The target is the thiamine biosynthesis protein ThiS from Cellvibrionaceae.

Target sequence: MSHMHMIEISLNGELMQVPAGSLHTLIANTNPPGQPVAAAINGEFVPRSQHQQTQLQDGDLVDLVSPVGGG

Starting nanobody, numbered sequentially rather than by an antibody scheme: DVQLVESGGGLVQAGGSLRLSCAASGFTVSSYDMYWGRQAPGKGREWVSGIISDGGIIAYASSVKGRFTISRDNAKNTLYLQMNNLKPEDTALYYCARDSGGGGPDGIDYWGQGTQVTVSS

Predicted starting complex, target first:
């Protein structure tokens, strides 16, 4: 808590404050555990194998796509 | 012996369509995240689209969203990219890629040699 640095991002078109960190952390905080998610940052698709090393920056436009569960 | 072989590229006028194929052998396409990437002359590589997990998740780069459709045919072990309303800026070498699935240092572990798409204005 005392070390949290907050940044502002757009997540699927909605502005929000999130802790600075990786794309992986953002996904883990916003999706069910273990659910695969496709992601793009600033219009560039990010392969899942690169989510952990991809750092979010203030002002990033993040698009997440997850399974459509019940339809 | 993992192999990825792209085909279906060519010369097309702006506004036209092409369908790219990526025939996979040595593994089951549905067991891996699969991507289409491209590299335009004098530019870096760009990831265009992906189909991940068991095929339930599909994503696109914003520059192609609404014009390109990724799909696969599990019976033929083949990945596709349907490209509609092509623009000169879509001119590139298109390649398919397999993600190792681990997020480790090897990341994307196999690439095809690519198929050239050239869009004339």
């Amino acid at each position: 808590m005392s070390h949290m640095h907050m940044i502002e991002i757009s997540l699927n078109g909605e502005l929000m404050q999130v802790p600075a960190g990786s794309l992986h952390t953002l996904i883990a905080n916003t999706n069910p555990p273990g659910q695969p998610v496709a992601a793009a940052i600033n219009g560039e698709f990010v392969p899942r194998s690169q989510h952990q090393q991809t750092q979010l920056q203030d002002g990033d436009l993040v698009d997440l796509v997850s399974p459509v569960g019940g339809g | 012996d993992v192999q990825l072989v792209e085909s279906g590229g060519g010369l097309v006028q702006a506004g036209g369509s092409l369908r790219l194929s990526c025939a996979a052998s040595g593994f089951t396409v549905s067991s891996y995240d699969m991507y289409w990437g491209r590299q335009a002359p004098g530019k870096g590589r760009e990831w265009v689209s992906g189909i991940i997990s068991d095929g339930g998740i599909i994503a696109y780069a914003s520059s192609v969203k609404g014009r390109f459709t990724i799909s696969r045919d599990n019976a033929k072990n083949t990945l596709y990219l349907q490209m509609n309303n092509l623009k000169p800026e879509d001119t590139a070498l298109y390649y398919c890629a397999r993600d190792s699935g681990g997020g480790g240092p090897d990341g994307i572990d196999y690439w095809g040699q690519g198929t050239q798409v050239t869009v004339s204005s």

Every structure and every effect on binding described here is computed, not measured.

The first mutant makes two CDR2 edits, G50K and I57L. The starting design has no reliable placement on the target, so neither old residue has contacts to report. Predicted affinity class for the pair: compromised. The mutant cannot be placed either, which leaves the drop unexplained. The starting design remains the incumbent.

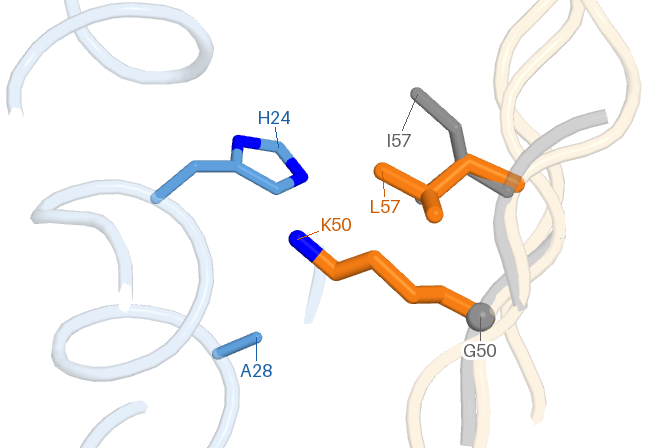
G50K and I57L near target H24 and A28, with the old binder laid onto the new pose, old side chains in gray, new ones in orange and target residues in blue. In every panel, a dashed line is a polar contact in that particular model; only those that persist from model to model count as bonds in the text.

Next comes I57L alone, again with no known contacts for the isoleucine. It yields a binder predicted to grip the target about as firmly as the incumbent, which stays. The pose is still uncertain. Since leucine alone changes little, the previous loss probably involves G50K.

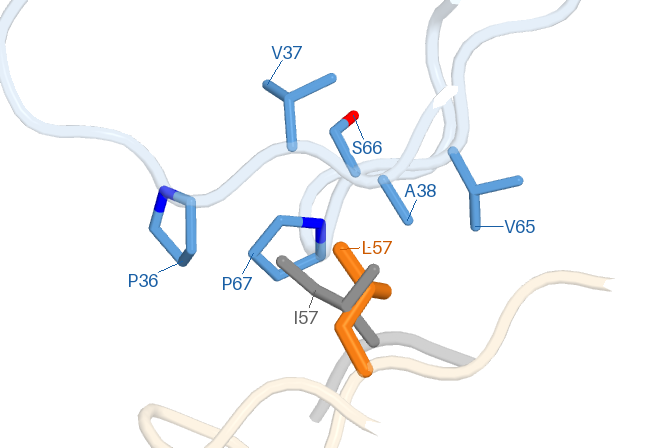
I57L beside target P36 to A38 and V65 to P67.

The third mutant combines D54E and I57V in CDR2 with G102H and G103S in CDR3, all at positions with no assignable partners so far. The predicted effect on binding is favorable, and this becomes the incumbent. A defined pose appears: binder E54 forms a salt bridge with target R48 and rests against target P36, while binder V57 nestles among target P36, V65, S66 and P67. In CDR3, S103 hydrogen-bonds to target Q52 and H102 grazes target S49. Glutamate's extra reach may help it meet the arginine, and a compact valine may suit the proline-rich patch, but no edit can be credited alone.

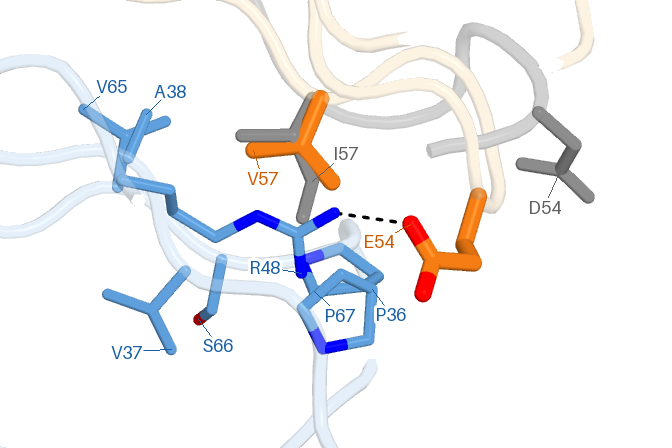
I57V and D54E with target P36 to A38, R48 and V65 to P67.

I52Y in CDR2 comes with D99E, G104S and G107A in CDR3. Binder I52 lies against target A38 and R48, and binder D99 hydrogen-bonds to the backbone and side chain of target S49. Both glycines brush that serine, with G104 also skimming target Q53. The short version for this set: much worse predicted binding. No dependable pose remains. Tyrosine may be too large for its site, or glutamate may overshoot the bonds that aspartate makes.

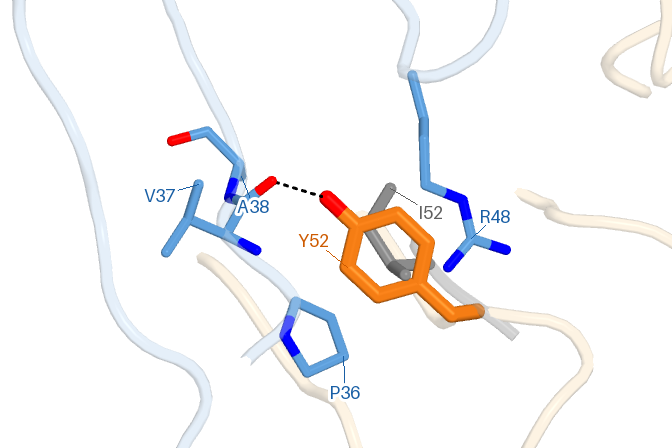
I52Y with target P36, V37, A38 and R48.

The next mutant carries I52V, D99M, S103Q and G104L. In the incumbent, I52 meets target A38 and R48, D99 bonds to target S49, S103 bonds to target Q52, and G104 lightly contacts target S49 and Q53. Flag on these edits: large predicted affinity loss. The binder no longer settles in a clear position. Methionine cannot reproduce a carboxylate's hydrogen bonds, which is one plausible cause among several.

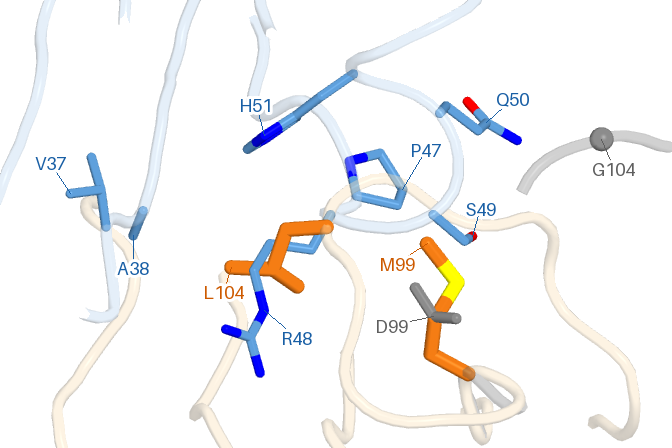
D99M and G104L overlaid on the earlier pose, with target V37, A38 and P47 to H51.

D33K changes the CDR1 aspartate that forms a salt bridge with target R48. Predicted affinity class for D33K: severely compromised. The pose becomes unreliable, and here a single edit is responsible. The likely reason is charge reversal: lysine removes an attraction to the arginine and puts a positive charge beside it.

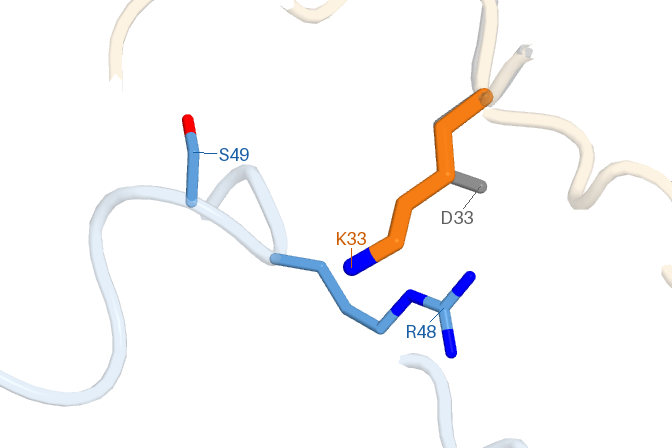
D33K overlaid on the earlier pose, with target R48 and S49.

Y35M, V57Y, A59F and D99H span all three CDRs. Binder Y35 lies against target F45 and P47 and bonds to the backbone of target R48. Binder V57 sits in the proline-rich patch, A59 touches target A38 and F45, and D99 holds target S49. The set yields a binder predicted to grip far less firmly than the incumbent, with no trustworthy contacts. Aromatic rings may crowd the sites of the small valine and alanine, and the hydrogen bonds from binder positions 35 and 99 are probably disrupted too.

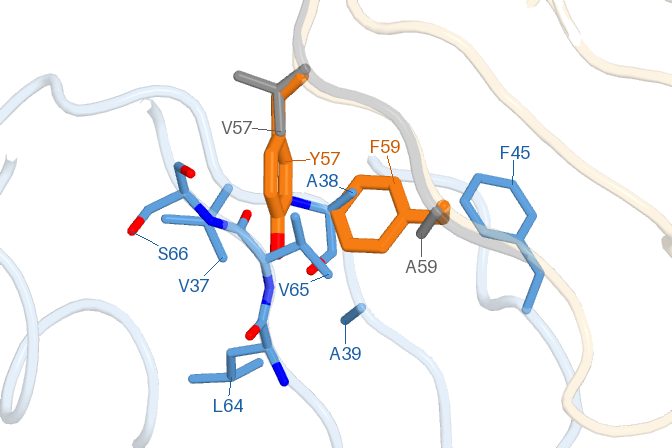
V57Y and A59F overlaid on the earlier pose, with target V37 to A39, F45 and L64 to S66.

G104L and G107N replace CDR3 glycines that only graze target S49 and, for G104, target Q53. The modelled effect on binding is unfavorable, and the pose is left unresolved. Such light contacts hardly explain the loss. The loop may need glycine's flexibility or its lack of bulk to approach the target.

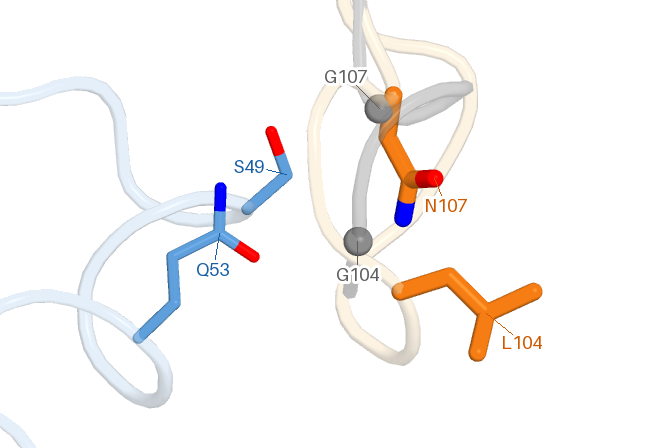
G104L and G107N overlaid on the earlier pose, with target S49 and Q53.

V57L joins H102S, S103G and D106P. Binder V57 contacts target P36 and V65 to P67, H102 brushes target S49, S103 bonds to target Q52, and D106 has no consistent partner. The short version: binding is expected to be worse. No clear pose emerges. Glycine lacks the serine's hydroxyl and proline restricts the backbone, so either could unsettle CDR3, though the larger leucine may also contribute.

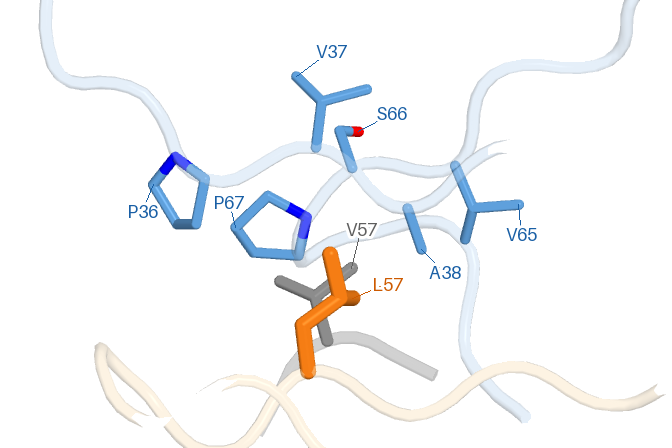
V57L with target P36 to A38 and V65 to P67.

D33E and I52F alter two binder neighbors of target R48: D33 pairs with its charge, and I52 leans on it and on target A38. Flag on the pair: steep computed affinity loss. The mutant has no convincing placement. Negative charge and hydrophobicity are both preserved, which suggests that size or shape matters at one or both positions.

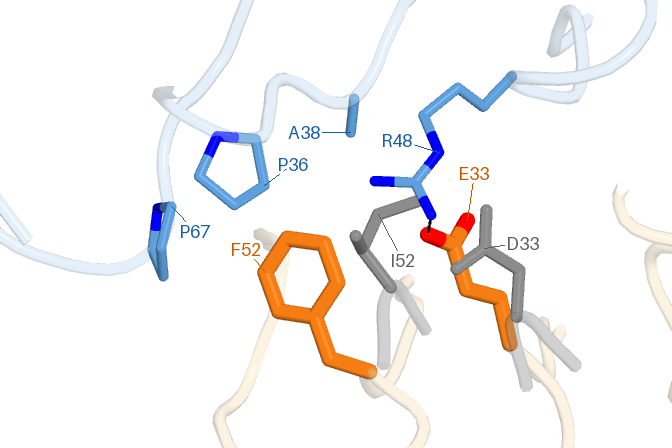
I52F and D33E with target P36, A38, R48 and P67.

Y35P in CDR1 is paired with S100N in CDR3. The tyrosine contacts target F45 and P47 and bonds to the backbone of target R48, while the serine makes no lasting contact. Predicted affinity class: improved, and both edits enter the incumbent. Binder P35 keeps only the contact with target F45, and N100 still has no steady partner. New hydrogen bonds appear elsewhere: the backbone of binder framework residue W47 to target E44, binder D99 to the backbone of target R48, and the backbone of binder G104 to target Q50. Removing the bulky ring may let the surfaces settle closer, although neither edit is tested alone.

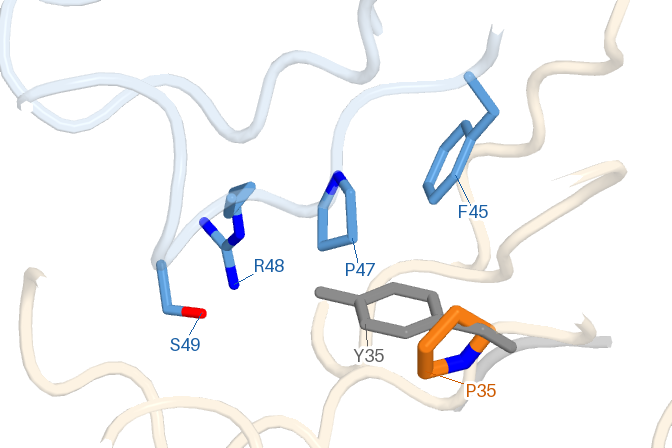
Y35P with target F45, P47, R48 and S49.

The next mutant adds V29L in CDR1 and restores starting residues through E54D, H102G and S103G. Binder V29 has no regular contact, E54 engages target P36 and R48, H102 skims target S49, and S103 bonds to and rests on target Q52. The result is a binder predicted to hold the target far less firmly than the incumbent. Its pose is undefined. This fits a role for the longer acid at 54 or the hydroxyl at 103, without excluding the other edits.

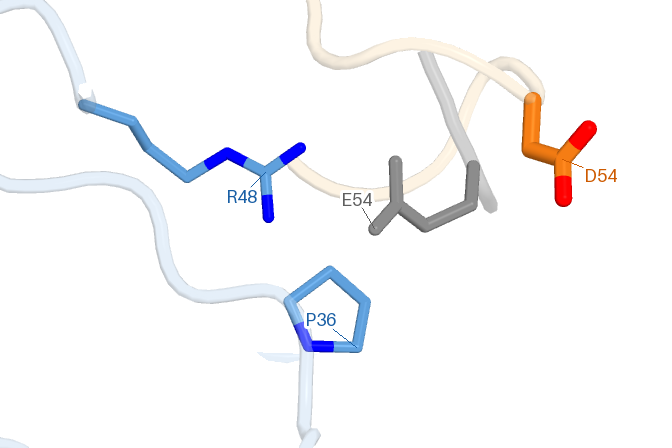
E54D overlaid on the earlier pose, with target P36 and R48.

E54D now appears with D99E, S103D and G107A. In the incumbent, E54 pairs with target R48, D99 bonds to target R48 and S49, S103 bonds to target Q52, and G107 grazes target S49 and Q50. The computed effect on binding is strongly unfavorable, and no contacts can be assigned. Swapping aspartate and glutamate preserves charge but moves the carboxylate by a carbon, which may be enough to spoil these interactions.

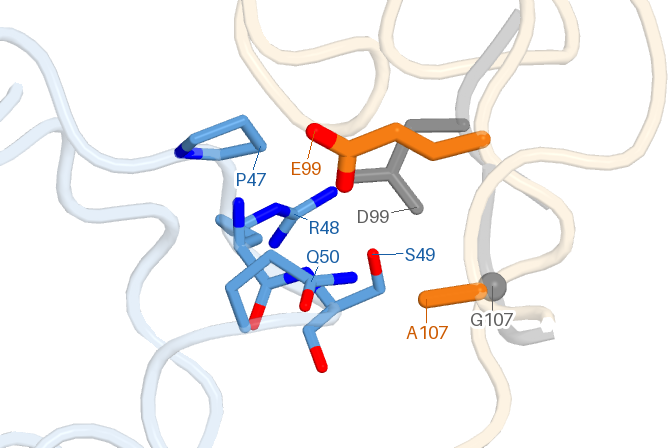
D99E and G107A overlaid on the earlier pose, with target P47 to Q50.

G104I and G107S return to the CDR3 glycines. The backbone of G104 now hydrogen-bonds to target Q50 and to the backbone of target S49, while G107 lightly touches both residues. The short version for the pair: far weaker predicted binding. The complex has no well-defined arrangement. Branched isoleucine may disfavor the loop shape behind those bonds, but the serine could also be responsible.

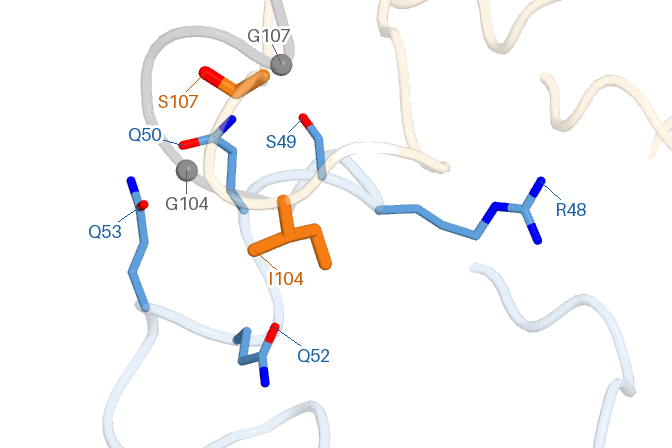
G104I and G107S overlaid on the earlier pose, with target R48 to Q50, Q52 and Q53.

G107S alone replaces just the glycine that brushes target S49 and Q50. Flag on G107S: large predicted affinity loss. The new serine sits against target S49 and hydrogen-bonds to it, but binder G104 loses its backbone bonds to target S49 and Q50. Even a small side chain here seems to displace the loop, so a local contact can cost more than it adds. That reading fits the losses in every mutant carrying alanine, asparagine or serine at 107.

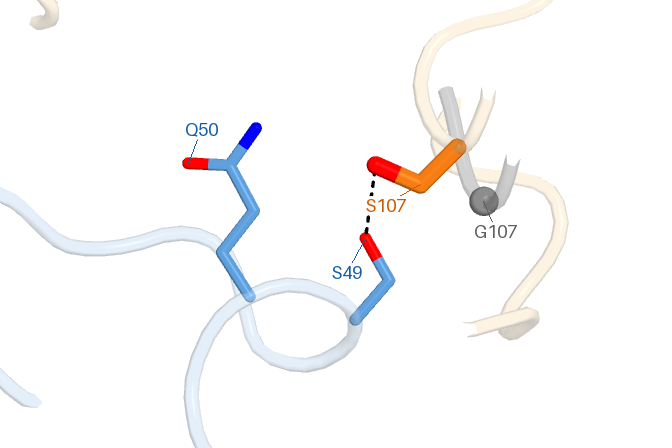
G107S with target S49 and Q50.

D33I and I108V change the binder's CDR1 salt bridge partner for target R48 and a CDR3 residue resting on target P47. Expected affinity class: badly compromised. The pose cannot be trusted. Given D33K, losing the negative charge is the likelier cause, although the shorter valine may also cover the proline less well.

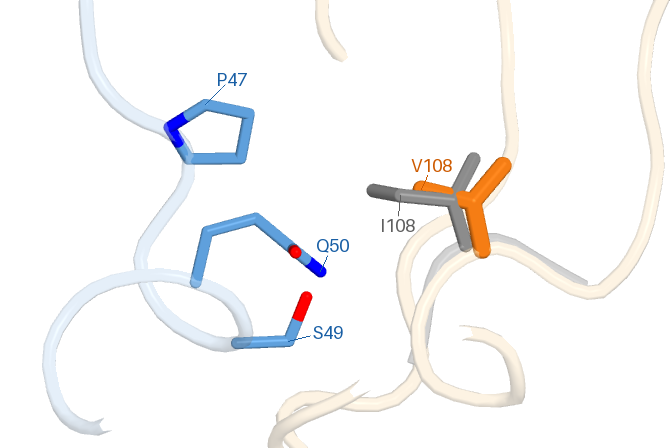
I108V overlaid on the earlier pose, with target P47, S49 and Q50.

I52W comes with D99S. Binder I52 now fits against target P36, V37, A38 and R48, while D99 bonds to the backbone of target R48 and S49 and to that serine's side chain. The pair yields a binder with a much looser modelled grip than the incumbent and no settled pose. Tryptophan may overfill the site, as suspected for tyrosine and phenylalanine, and serine is unlikely to replace the aspartate's bonding network.

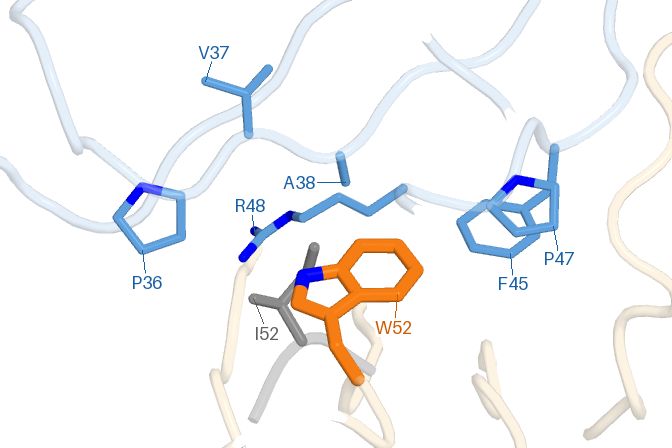
I52W with target P36 to A38, F45, P47 and R48.

I52L changes only the CDR2 isoleucine lying against target P36, V37, A38 and R48. The predicted effect on binding is favorable, and the mutant becomes the incumbent. Leucine touches the same residues, while binder V57 gains contact with target A38 and regains it with target P36. Binder framework residue S62 stops pressing against target G43, though their backbones share a hydrogen bond. Leucine has the same volume but branches farther from the backbone, which may let CDR2 seat more snugly.

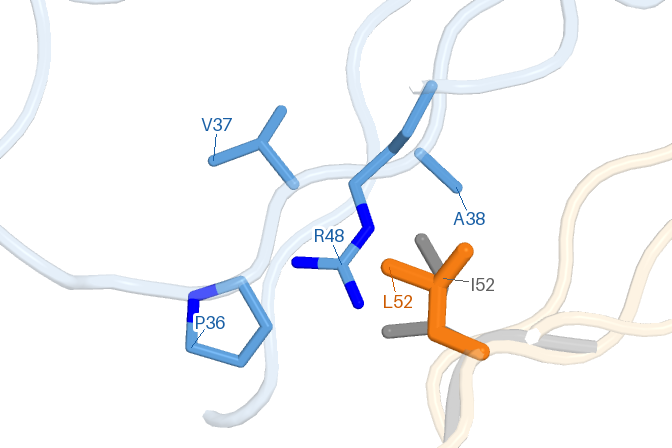
I52L with target P36, V37, A38 and R48.

This incumbent is the best design overall, carrying Y35P, I52L, D54E, I57V, S100N, G102H and G103S. It is predicted to bind far better than the start, with moderate confidence in the modelled interface.

Final sequence: DVQLVESGGGLVQAGGSLRLSCAASGFTVSSYDMPWGRQAPGKGREWVSGILSEGGVIAYASSVKGRFTISRDNAKNTLYLQMNNLKPEDTALYYCARDNGHSGPDGIDYWGQGTQVTVSS

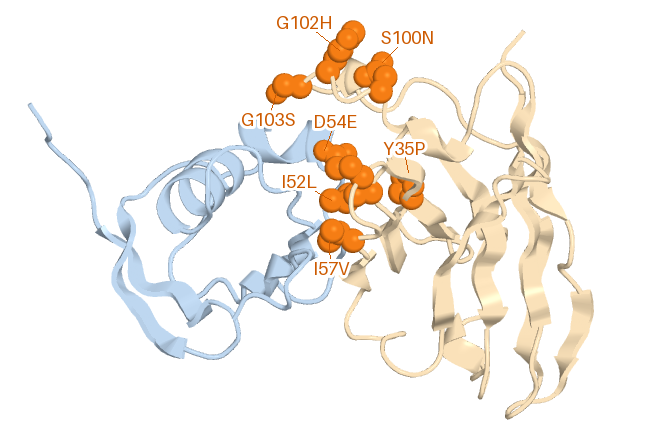
The final complex, with the target in pale blue, the binder in pale orange and side chains that differ from the start as orange spheres.

The predictions favor a binder that meets target R48 with acids: aspartate at binder position 33 and glutamate at 54 for salt bridges, and aspartate at 99 for hydrogen bonds to the arginine's backbone and to target S49. Around these they favor nonpolar side chains of modest size: binder L52 against target P36 to A38, V57 in the patch around target V65 to P67, P35 and A59 against target F45, and I108 on target P47. The binder framework contributes too, with W47 covering target F45 and P47, and the backbones of W47 and S62 bonding along target G43 to F45. In CDR3, the favored arrangement has S103 bonding to target Q52 and glycines at 104 and 107, which appear to let the backbone reach target S49 and Q50.

The clearest things to avoid, each isolated by a single edit, are lysine at binder position 33 and even a side chain as small as serine at 107. On the weaker evidence of combined edits, the predictions also disfavor aromatic rings at binder positions 52, 57 and 59, a shorter acid at 54, and replacement of D99 or G104.